Antibody variants against the TipAS antibiotic-recognition domain

The target is a bacterial TipAS antibiotic-recognition domain-containing protein.

Target sequence: MTLQDSASEYLEQCRQALTVEQTKSLAETKNWSHVDKTRTHIDWDVLYKELTPLIDSSFPASPEVQAIITRHYSIASRFYLPSQKAYIGMALFYRDNPDMKVFHNAYHPKMVDFLSEAIFYYASRNL

Starting antibody Fv, numbered sequentially along each chain: VH: QVQLVQSGAEVKKPGASVKVSCKAFGYRFISFVMHWVRQAPGQGLEWVGWIIPFLGITNYAQKFQGRVTMTRDTSISTAYMELSRLRSDDTAVYYCAREMPYFSALDIWGQGTMVTVSS VL: DIQMTQSPSSVSASVGDRVTIACRASESNNSGLNWYQQRPGKAPQLLIYAYYFLHSGVPSRFSGSGSGTDFTLTINSLQPEDFATYYCQQDYEDTFTFGGGTKLEIK

Computed backbone of the complex, before any changes:
């Protein structure tokens, strides 16, 4: 099963889970004031540069890609600890929001599509 | 198609209150932090505060603490900012703006609401 | 609290010029730096976020750079529609702070 093949009703549940968990964490932490966002952006940048050469040579479920997604989840967890559905919801947010799509696809034209499937695989097996 | 539409201009006397509305279209209102920013004529941008619409949690700039109240009605995707005990130096355009998650950037702005405070 | 200082406060330039606007934070912080464009009589619009990423629809003649406390917005090949005031912005803890603005006037 892939993100692209998933039922719209299930994907909406993932969007709802993201909404609940993200906004609860924002409220509890006064808009994520506990996060070193500069360090987080630096760490994500390093990670996306490592992922970039794999996009044309590997697939989302490959061990080397999944090791990178493990780190992506760890970085995201600095904000709050996403559930399975909320982490999938984050992948959907990357595709649904034009600025997030432009941001990620600046690394590689297929980044958002590849990353979102890799997140879906990771979340489905590990969360 | 994503947009924020604000209520119309207001003229108030010193000591009165004003409540500005900001209706969101085209996105999941409860998922984004909403900000209010004002701009006095000929001046720069001044942050007033933010609200987390899902839970109604707010944070205000110290300058406005005790005079500003931010609320929302999630059933109609609308944020509100009320400023009380108005004085002439509160004359400004008041903007609502959506925060883009993770980047602390205000990616969508309302058209602004002019509030004029004069005797 | 963090203070954001922009320079120059105003600049006049011709179409086709390269213009540089500076923004300095009073201390290093743990957020990205964002730039906004405000045309006369209009709401501000996000131009650049997270130091150098262009907001959707922003022309490639705009670029952002800098780190630590010193940041720069550059406009290559200035166009008539770039006549505007430019603001930098960061969050600091749970609050937002804007620079004072730089007014760009076209000769």
């Amino acid at each position: 099963m892939t993100l692209q093949d998933s039922a719209s009703e299930y994907l909406e549940q993932c969007r709802q889970a993201l909404t609940v968990e993200q906004t609860k964490s924002l409220a509890e932490t006064k808009n994520w004031s506990h996060v070193d966002k500069t360090r987080t952006h630096i760490d994500w940048d390093v990670l996306y540069k490592e992922l970039t050469p794999l996009i044309d040579s590997s697939f989302p479920a490959s061990p080397e890609v999944q090791a990178i997604i493990t780190r992506h989840y760890s970085i995201a967890s600095r904000f709050y600890l996403p559930s399975q559905k909320a982490y999938i919801g984050m992948a959907l947010f990357y595709r649904d929001n034009p600025d997030m799509k432009v941001f990620h696809n600046a690394y590689h034209p297929k980044m958002v599509d590849f990353l979102s499937e890799a997140i879906f695989y990771y979340a489905s097996r590990n969360l | 198609q994503v947009q924020l539409v604000q209520s119309g201009a207001e003229v108030k006397k010193p000591g009165a209150s004003v409540k500005v509305s900001c209706k969101a279209f085209g996105y999941r209102f409860i998922s984004f932090v909403m900000h209010w920013v004002r701009q006095a004529p000929g001046q720069g941008l001044e942050w007033v505060g933010w609200i987390i619409p899902f839970l109604g949690i707010t944070n205000y700039a110290q300058k406005f603490q005790g005079r500003v109240t931010m609320t929302r009605d999630t059933s109609i995707s609308t944020a509100y900012m009320e400023l009380s005990r108005l004085r002439s130096d509160d004359t400004a355009v008041y903007y609502c703006a959506r925060e883009m998650p993770y980047f602390s950037a205000l990616d969508i702005w309302g058209q602004g609401t002019m509030v004029t405070v004069s005797s | 609290d963090i203070q954001m200082t922009q320079s120059p406060s105003s600049v006049s330039a011709s179409v086709g010029d390269r213009v540089t606007i500076a923004c300095r934070a009073s201390e290093s912080n743990n957020s990205g730096l964002n730039w906004y464009q405000q045309r006369p009589g209009k709401a501000p619009q996000l131009l650049i976020y997270a130091y150098y990423f262009l907001h959707s629809g922003v022309p490639s003649r705009f670029s952002g750079s800098g780190s630590g406390t010193d940041f720069t917005l550059t406009i290559n090949s200035l166009q008539p529609e770039d006549f505007a005031t430019y603001y930098c912005q960061q969050d600091y803890e749970d609050t937002f702070t804007f620079g004072g603005g730089t007014k760009l006037e076209i000769k």

All structures and binding outcomes here are computed predictions, not measurements.

1. Q: How would binding shift if the antibody took on heavy S31D? A: It would probably strengthen. In CDR-H1, aspartate keeps serine's hydrogen bond to target T19 and backbone bond to Q22, and also rests against F93. That added packing may explain the gain, although light-chain contacts change too, with hydrogen bonds to target T38 lost. The replacement is carried into the running best.

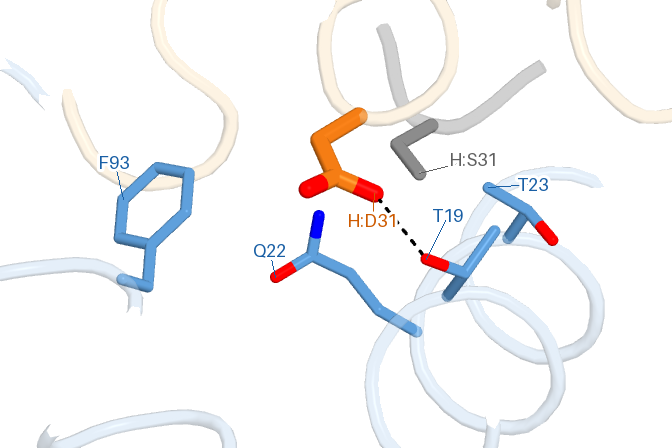
Heavy S31D beside target T19, Q22, T23 and F93, with the old side chain gray, the new one orange and target residues blue. These views use one predicted model apiece and draw its polar contacts as dashes; the discussion ignores those that don't recur across predictions.

2. Q: What is the effect of heavy I52H/light E93Y? A: Unfavourable: predicted binding suffers. Heavy I52 lies against target T23, L26 and A27, whereas histidine only hydrogen-bonds to T23, and heavy D31 loses its bonds to target T19 and Q22. Light Y93 settles against target S33, which glutamate only grazes. Lost hydrophobic packing is a plausible cause, but neither replacement is tested alone. Both are dropped.

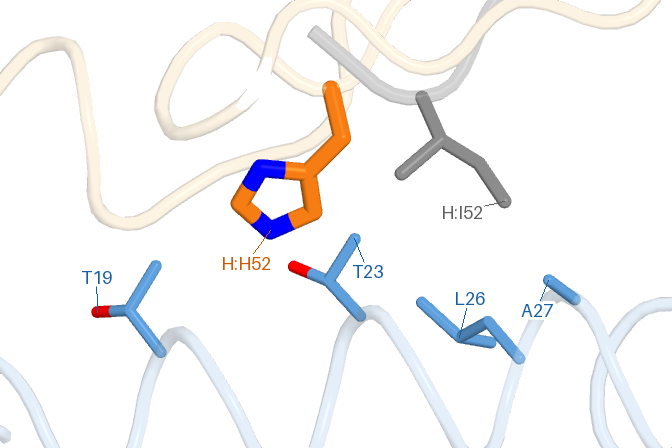
Heavy I52H beside target T19, T23, L26 and A27.

3. Q: Suppose heavy D31P/I52L/F103W were present. Would the antibody bind more poorly? A: Yes, far more poorly in the prediction, so the set is dropped. Heavy L52 preserves isoleucine's contacts, and heavy W103 keeps target H41 while adding target F103. Proline, unable to hydrogen-bond through its side chain, loses target T19 and F93. That makes it a suspect, though an unproven one.

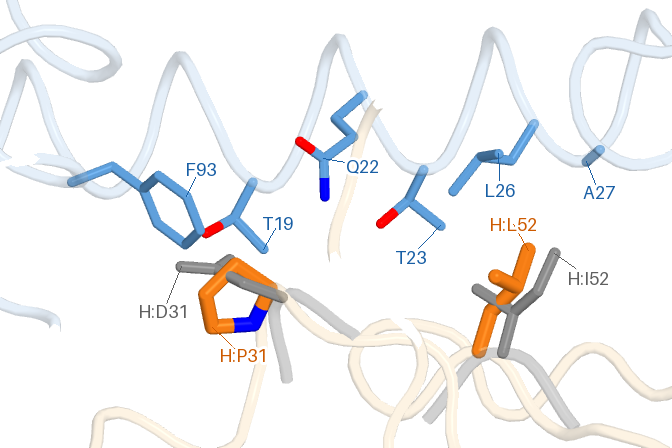
Heavy I52L/D31P among target T19, Q22, T23, L26, A27 and F93.

4. Q: How would binding respond to heavy R28Y/V33T? A: It would probably not shift. Heavy Y28 trades arginine's salt bridge with target E12 for packing against D96 and a backbone bond to N97, perhaps an even exchange. Heavy position 33 only brushes target L26 and N31 with either residue. The running best stands.

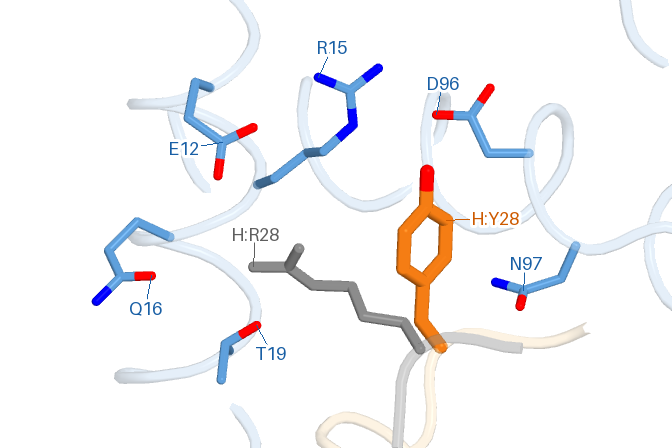
Heavy R28Y near target E12, Q16, D96 and N97.

5. Q: How would you characterise heavy V33Y/heavy P101F/light D94E? A: Very unfavourable: modelled binding suffers greatly. Heavy Y33 engages target L26 more than valine does, and light E94 adds target N31 to K30. Heavy F101 keeps target Q22 and F93 but loses W32, while heavy I30 and D31 let go of target T19. The extra bulk may displace CDR-H1, though the blame cannot be divided. None is kept.

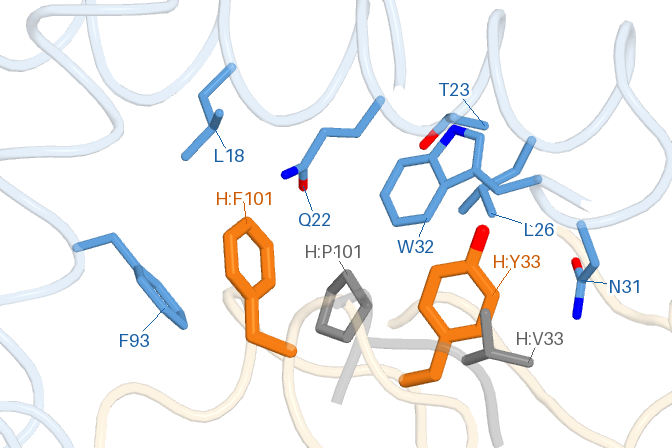
Heavy P101F/V33Y among target Q22, L26, N31, W32 and F93.

6. Q: Suppose heavy F103V were present. Would binding be poorer? A: No, it is predicted to be about as good. Valine meets target H41 just as phenylalanine does, suggesting that this CDR-H3 contact needs no aromatic ring. The running best is unchanged.

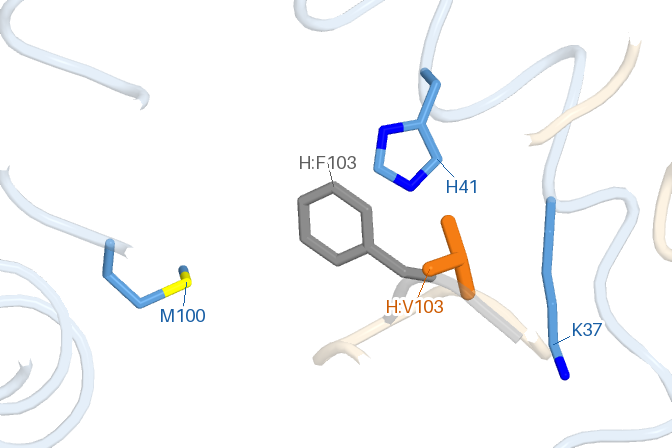
Heavy F103V beside target K37, H41 and M100.

7. Q: How would binding shift with light N30A? A: It would likely stay level. Alanine in CDR-L1 gives up asparagine's contact with target D36. Light S31 gains a backbone bond to target T38 and heavy W50 reaches target K30, which may compensate. Alanine is not adopted.

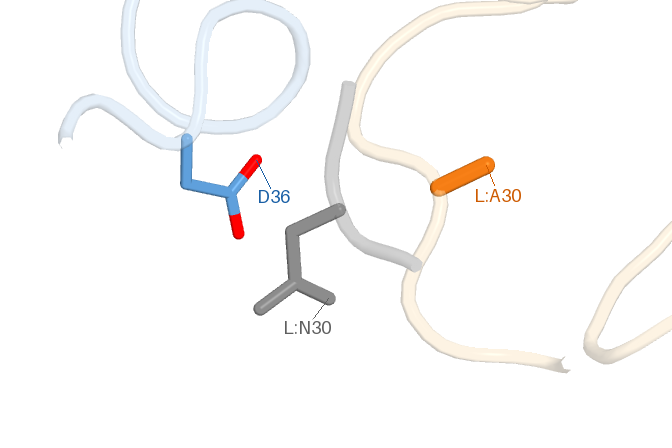
Light N30A beside target D36.

8. Q: What does light N30H do to binding? A: The predicted effect is neutral. Histidine retains the contact with target D36 and adds backbone-to-backbone hydrogen bonds with K37 and T38. Extra backbone bonds along this stretch seem to offer little, and asparagine stays.

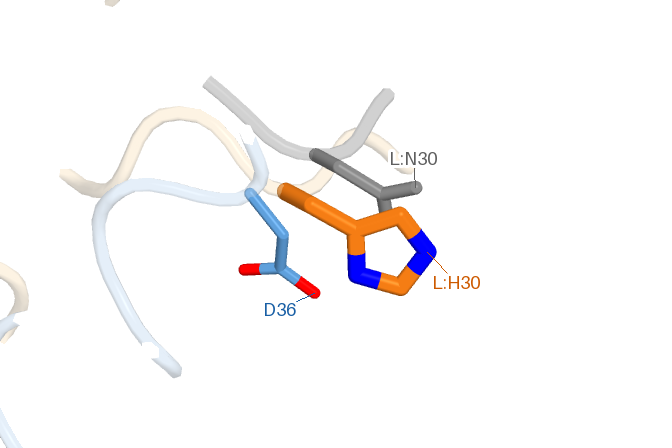
Light N30H beside target D36.

9. Q: With heavy E99R/heavy Y102F/light Y52I, would this be a poorer binder? A: No, it is expected to bind about as well. Heavy position 99 hydrogen-bonds to target N31 with either charge. Heavy F102 loses tyrosine's bonds to target Q22 and H41, but stays against W32, W44 and F79 and adds M90. Light I52 loses target I42. The preserved aromatic packing may be what holds the result steady. None is carried forward.

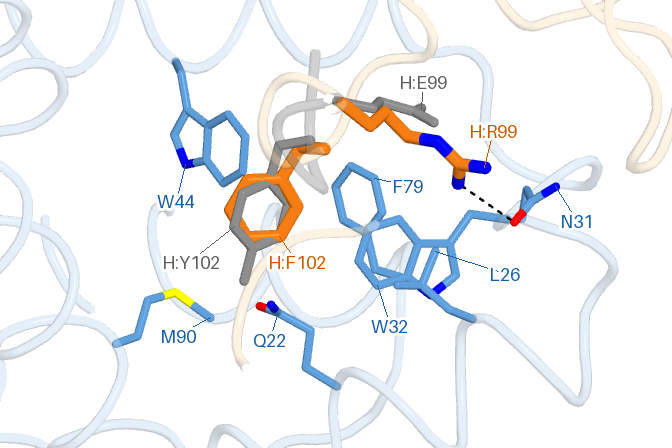
Heavy Y102F/E99R among target Q22, N31, W32, W44, F79 and M90.

10. Q: How would binding change if the antibody took on heavy F54Y? A: Probably very little. The CDR-H2 ring still covers target T19, V20 and T23, and tyrosine adds a hydrogen bond to Q16, while light Y52 slips off target I42. The new bond may merely replace one to water. Phenylalanine stays.

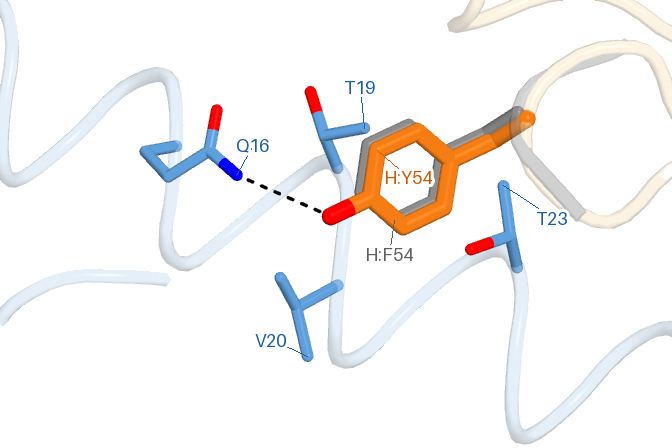
Heavy F54Y beside target Q16, T19, V20 and T23.

11. Q: What is the effect of light Y52G? A: Neutral: computed binding is essentially unaltered. Removing this CDR-L2 ring ends its contact with target I42, and light Y49 leaves target H41. New contacts, from heavy F103 to target F103 and light G32 to target T38, may offset this. The running best keeps tyrosine.

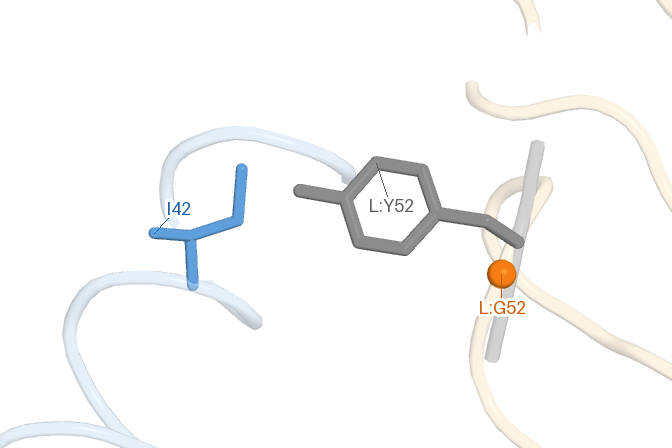
Light Y52G beside target I42.

12. Q: Suppose heavy R98H were present. Would binding suffer? A: No, the prediction is about the same. Histidine loses arginine's salt bridge with target D99 and finds no lasting partner, while heavy W50, I57 and Y102 gain packing. The bridge appears dispensable, but arginine stays.

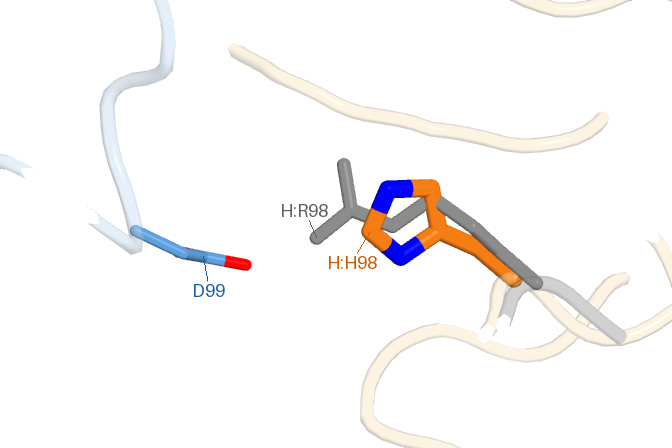
Heavy R98H beside target D99.

13. Q: How would binding shift with heavy P101N/light Y49Q? A: It would probably hold steady. Of proline's contacts with target Q22, W32 and F93, asparagine retains only W32. Light Q49, in the framework, leaves target H41 and merely skims target F103, which heavy F103 now contacts. The contacts do not clearly explain why these losses cost so little. Neither replacement is kept.

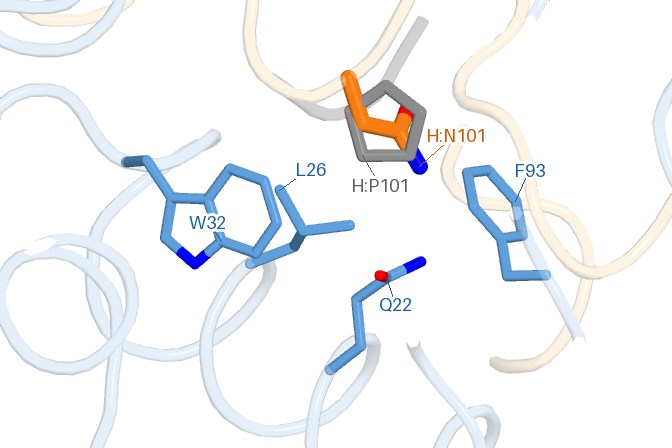
Heavy P101N among target Q22, L26, W32 and F93.

14. Q: How would you characterise light N30I/Y51T? A: Favourable: predicted binding improves. Where asparagine meets only target D36, isoleucine lies along the loop residues H34, V35 and D36. Threonine largely gives up tyrosine's contact with target T38, which light Y52 takes over. A branched hydrophobic side chain may fit that target loop better than the alanine or histidine tried earlier, though its share is not isolated. Both replacements join the running best.

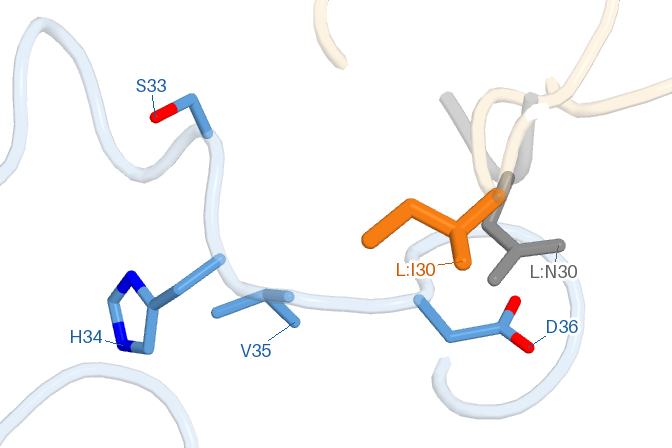
Light N30I along target S33, H34, V35 and D36.

15. Q: Suppose heavy R98N/P101F were present. Would this be a poorer binder? A: No, it is modelled as about equal. Heavy N98 loses the salt bridge to target D99, and heavy F101 exchanges proline's contacts with target W32 and F93 for D99 and M100. Phenylalanine can thus be accommodated here, so the large loss in step 5 probably depends on its surroundings or companion replacements. Neither is adopted.

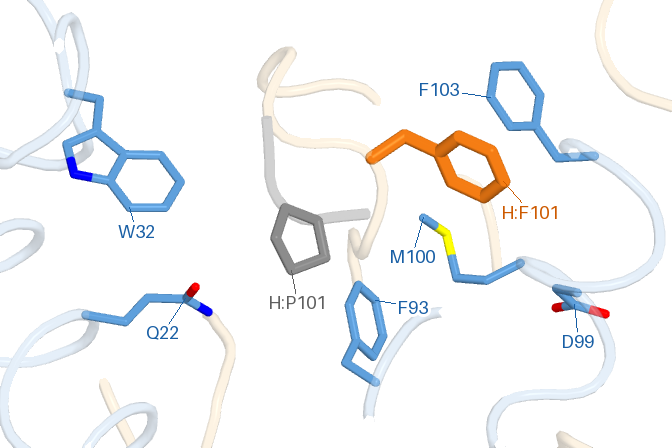
Heavy P101F among target W32, F93, D99 and M100.

16. Q: How would binding respond to heavy E99Q/heavy F103T/light D91Q? A: It would probably strengthen. In CDR-L3, light Q91 swaps a salt bridge with target K37 for a hydrogen bond and also bonds to the backbone of K30 and N31. Heavy Q99 keeps its bond to target N31, and heavy T103 keeps target H41 but loses target F103. Elsewhere, heavy Y102 packs more widely and heavy S104 releases target K37. Unlike aspartate, glutamine can donate hydrogen bonds, which may suit this target loop, but the credit is shared. All three enter the running best.

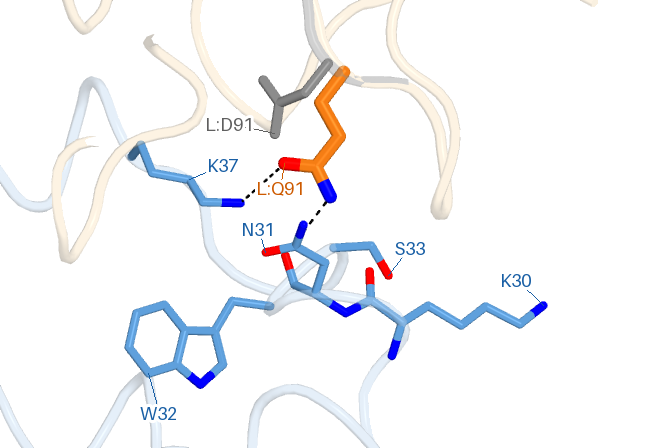
Light D91Q beside target K30, N31, W32, S33 and K37.

17. Q: What is the effect of heavy I57T/Y102F? A: Neutral: expected binding hardly moves. Heavy position 57 only grazes target A27 either way. Heavy F102 loses target Q22 and F93 and gains M90, while keeping W32, W44, F79 and the backbone bond to H41. As in step 9, the hydroxyl appears optional. The running best stands.

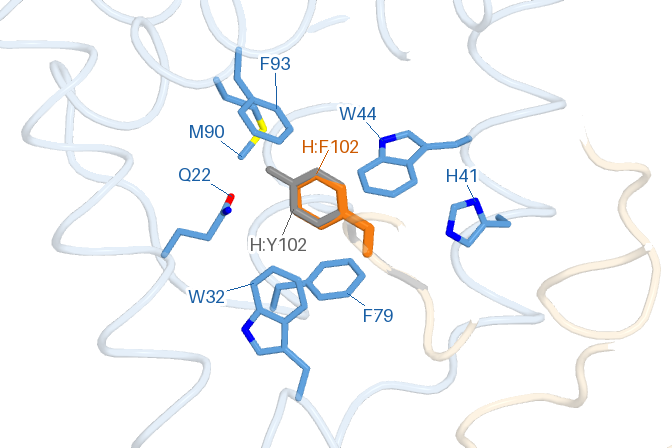
Heavy Y102F among target Q22, W32, H41, W44, F79, M90 and F93.

The best design overall comes from step 16. It carries heavy S31D/E99Q/F103T and light N30I/Y51T/D91Q, has a confidently modelled interface, and is predicted to bind far better than the start.

Final sequence: VH: QVQLVQSGAEVKKPGASVKVSCKAFGYRFIDFVMHWVRQAPGQGLEWVGWIIPFLGITNYAQKFQGRVTMTRDTSISTAYMELSRLRSDDTAVYYCARQMPYTSALDIWGQGTMVTVSS VL: DIQMTQSPSSVSASVGDRVTIACRASESNISGLNWYQQRPGKAPQLLIYATYFLHSGVPSRFSGSGSGTDFTLTINSLQPEDFATYYCQQQYEDTFTFGGGTKLEIK

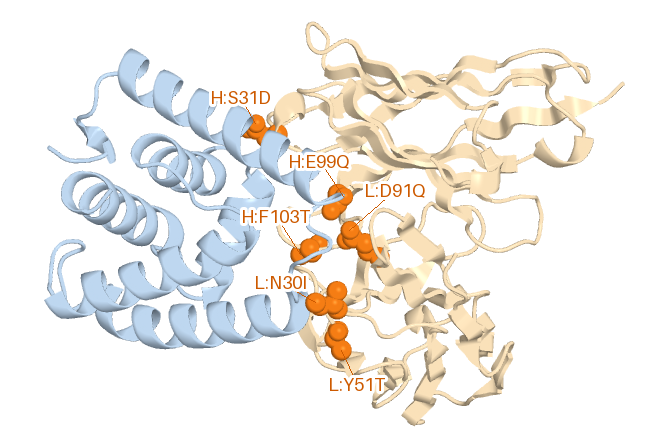
The whole final complex, with the target pale blue, the antibody pale orange and side chains that differ from the start as orange spheres.

What does this target want from a binder? The predictions favour an aromatic ring at heavy 102, either tyrosine or phenylalanine, against target W32, W44 and F79. Along the target helix from T19 to A27, they favour hydrophobic heavy I52, a ring at heavy 54, and aspartate at heavy 31, which links target T19, Q22 and F93 and is the only gain traced to a single replacement. Around the target loop from K30 to D36, they favour isoleucine at light 30, glutamine at light 91 and a hydrogen-bonding residue at heavy 99, although the gains there come from combined replacements.

The models are less demanding at heavy 103, where a small branched side chain suffices against target H41, and they tolerate losing the ring at light 52 or the salt bridge at heavy 28 or 98. Extra hydrogen bonds do not by themselves ensure a gain. What they suggest avoiding is any combination that loosens CDR-H1 from its target helix: every variant with weaker predicted binding loses the hydrogen bond between heavy 31 and target T19.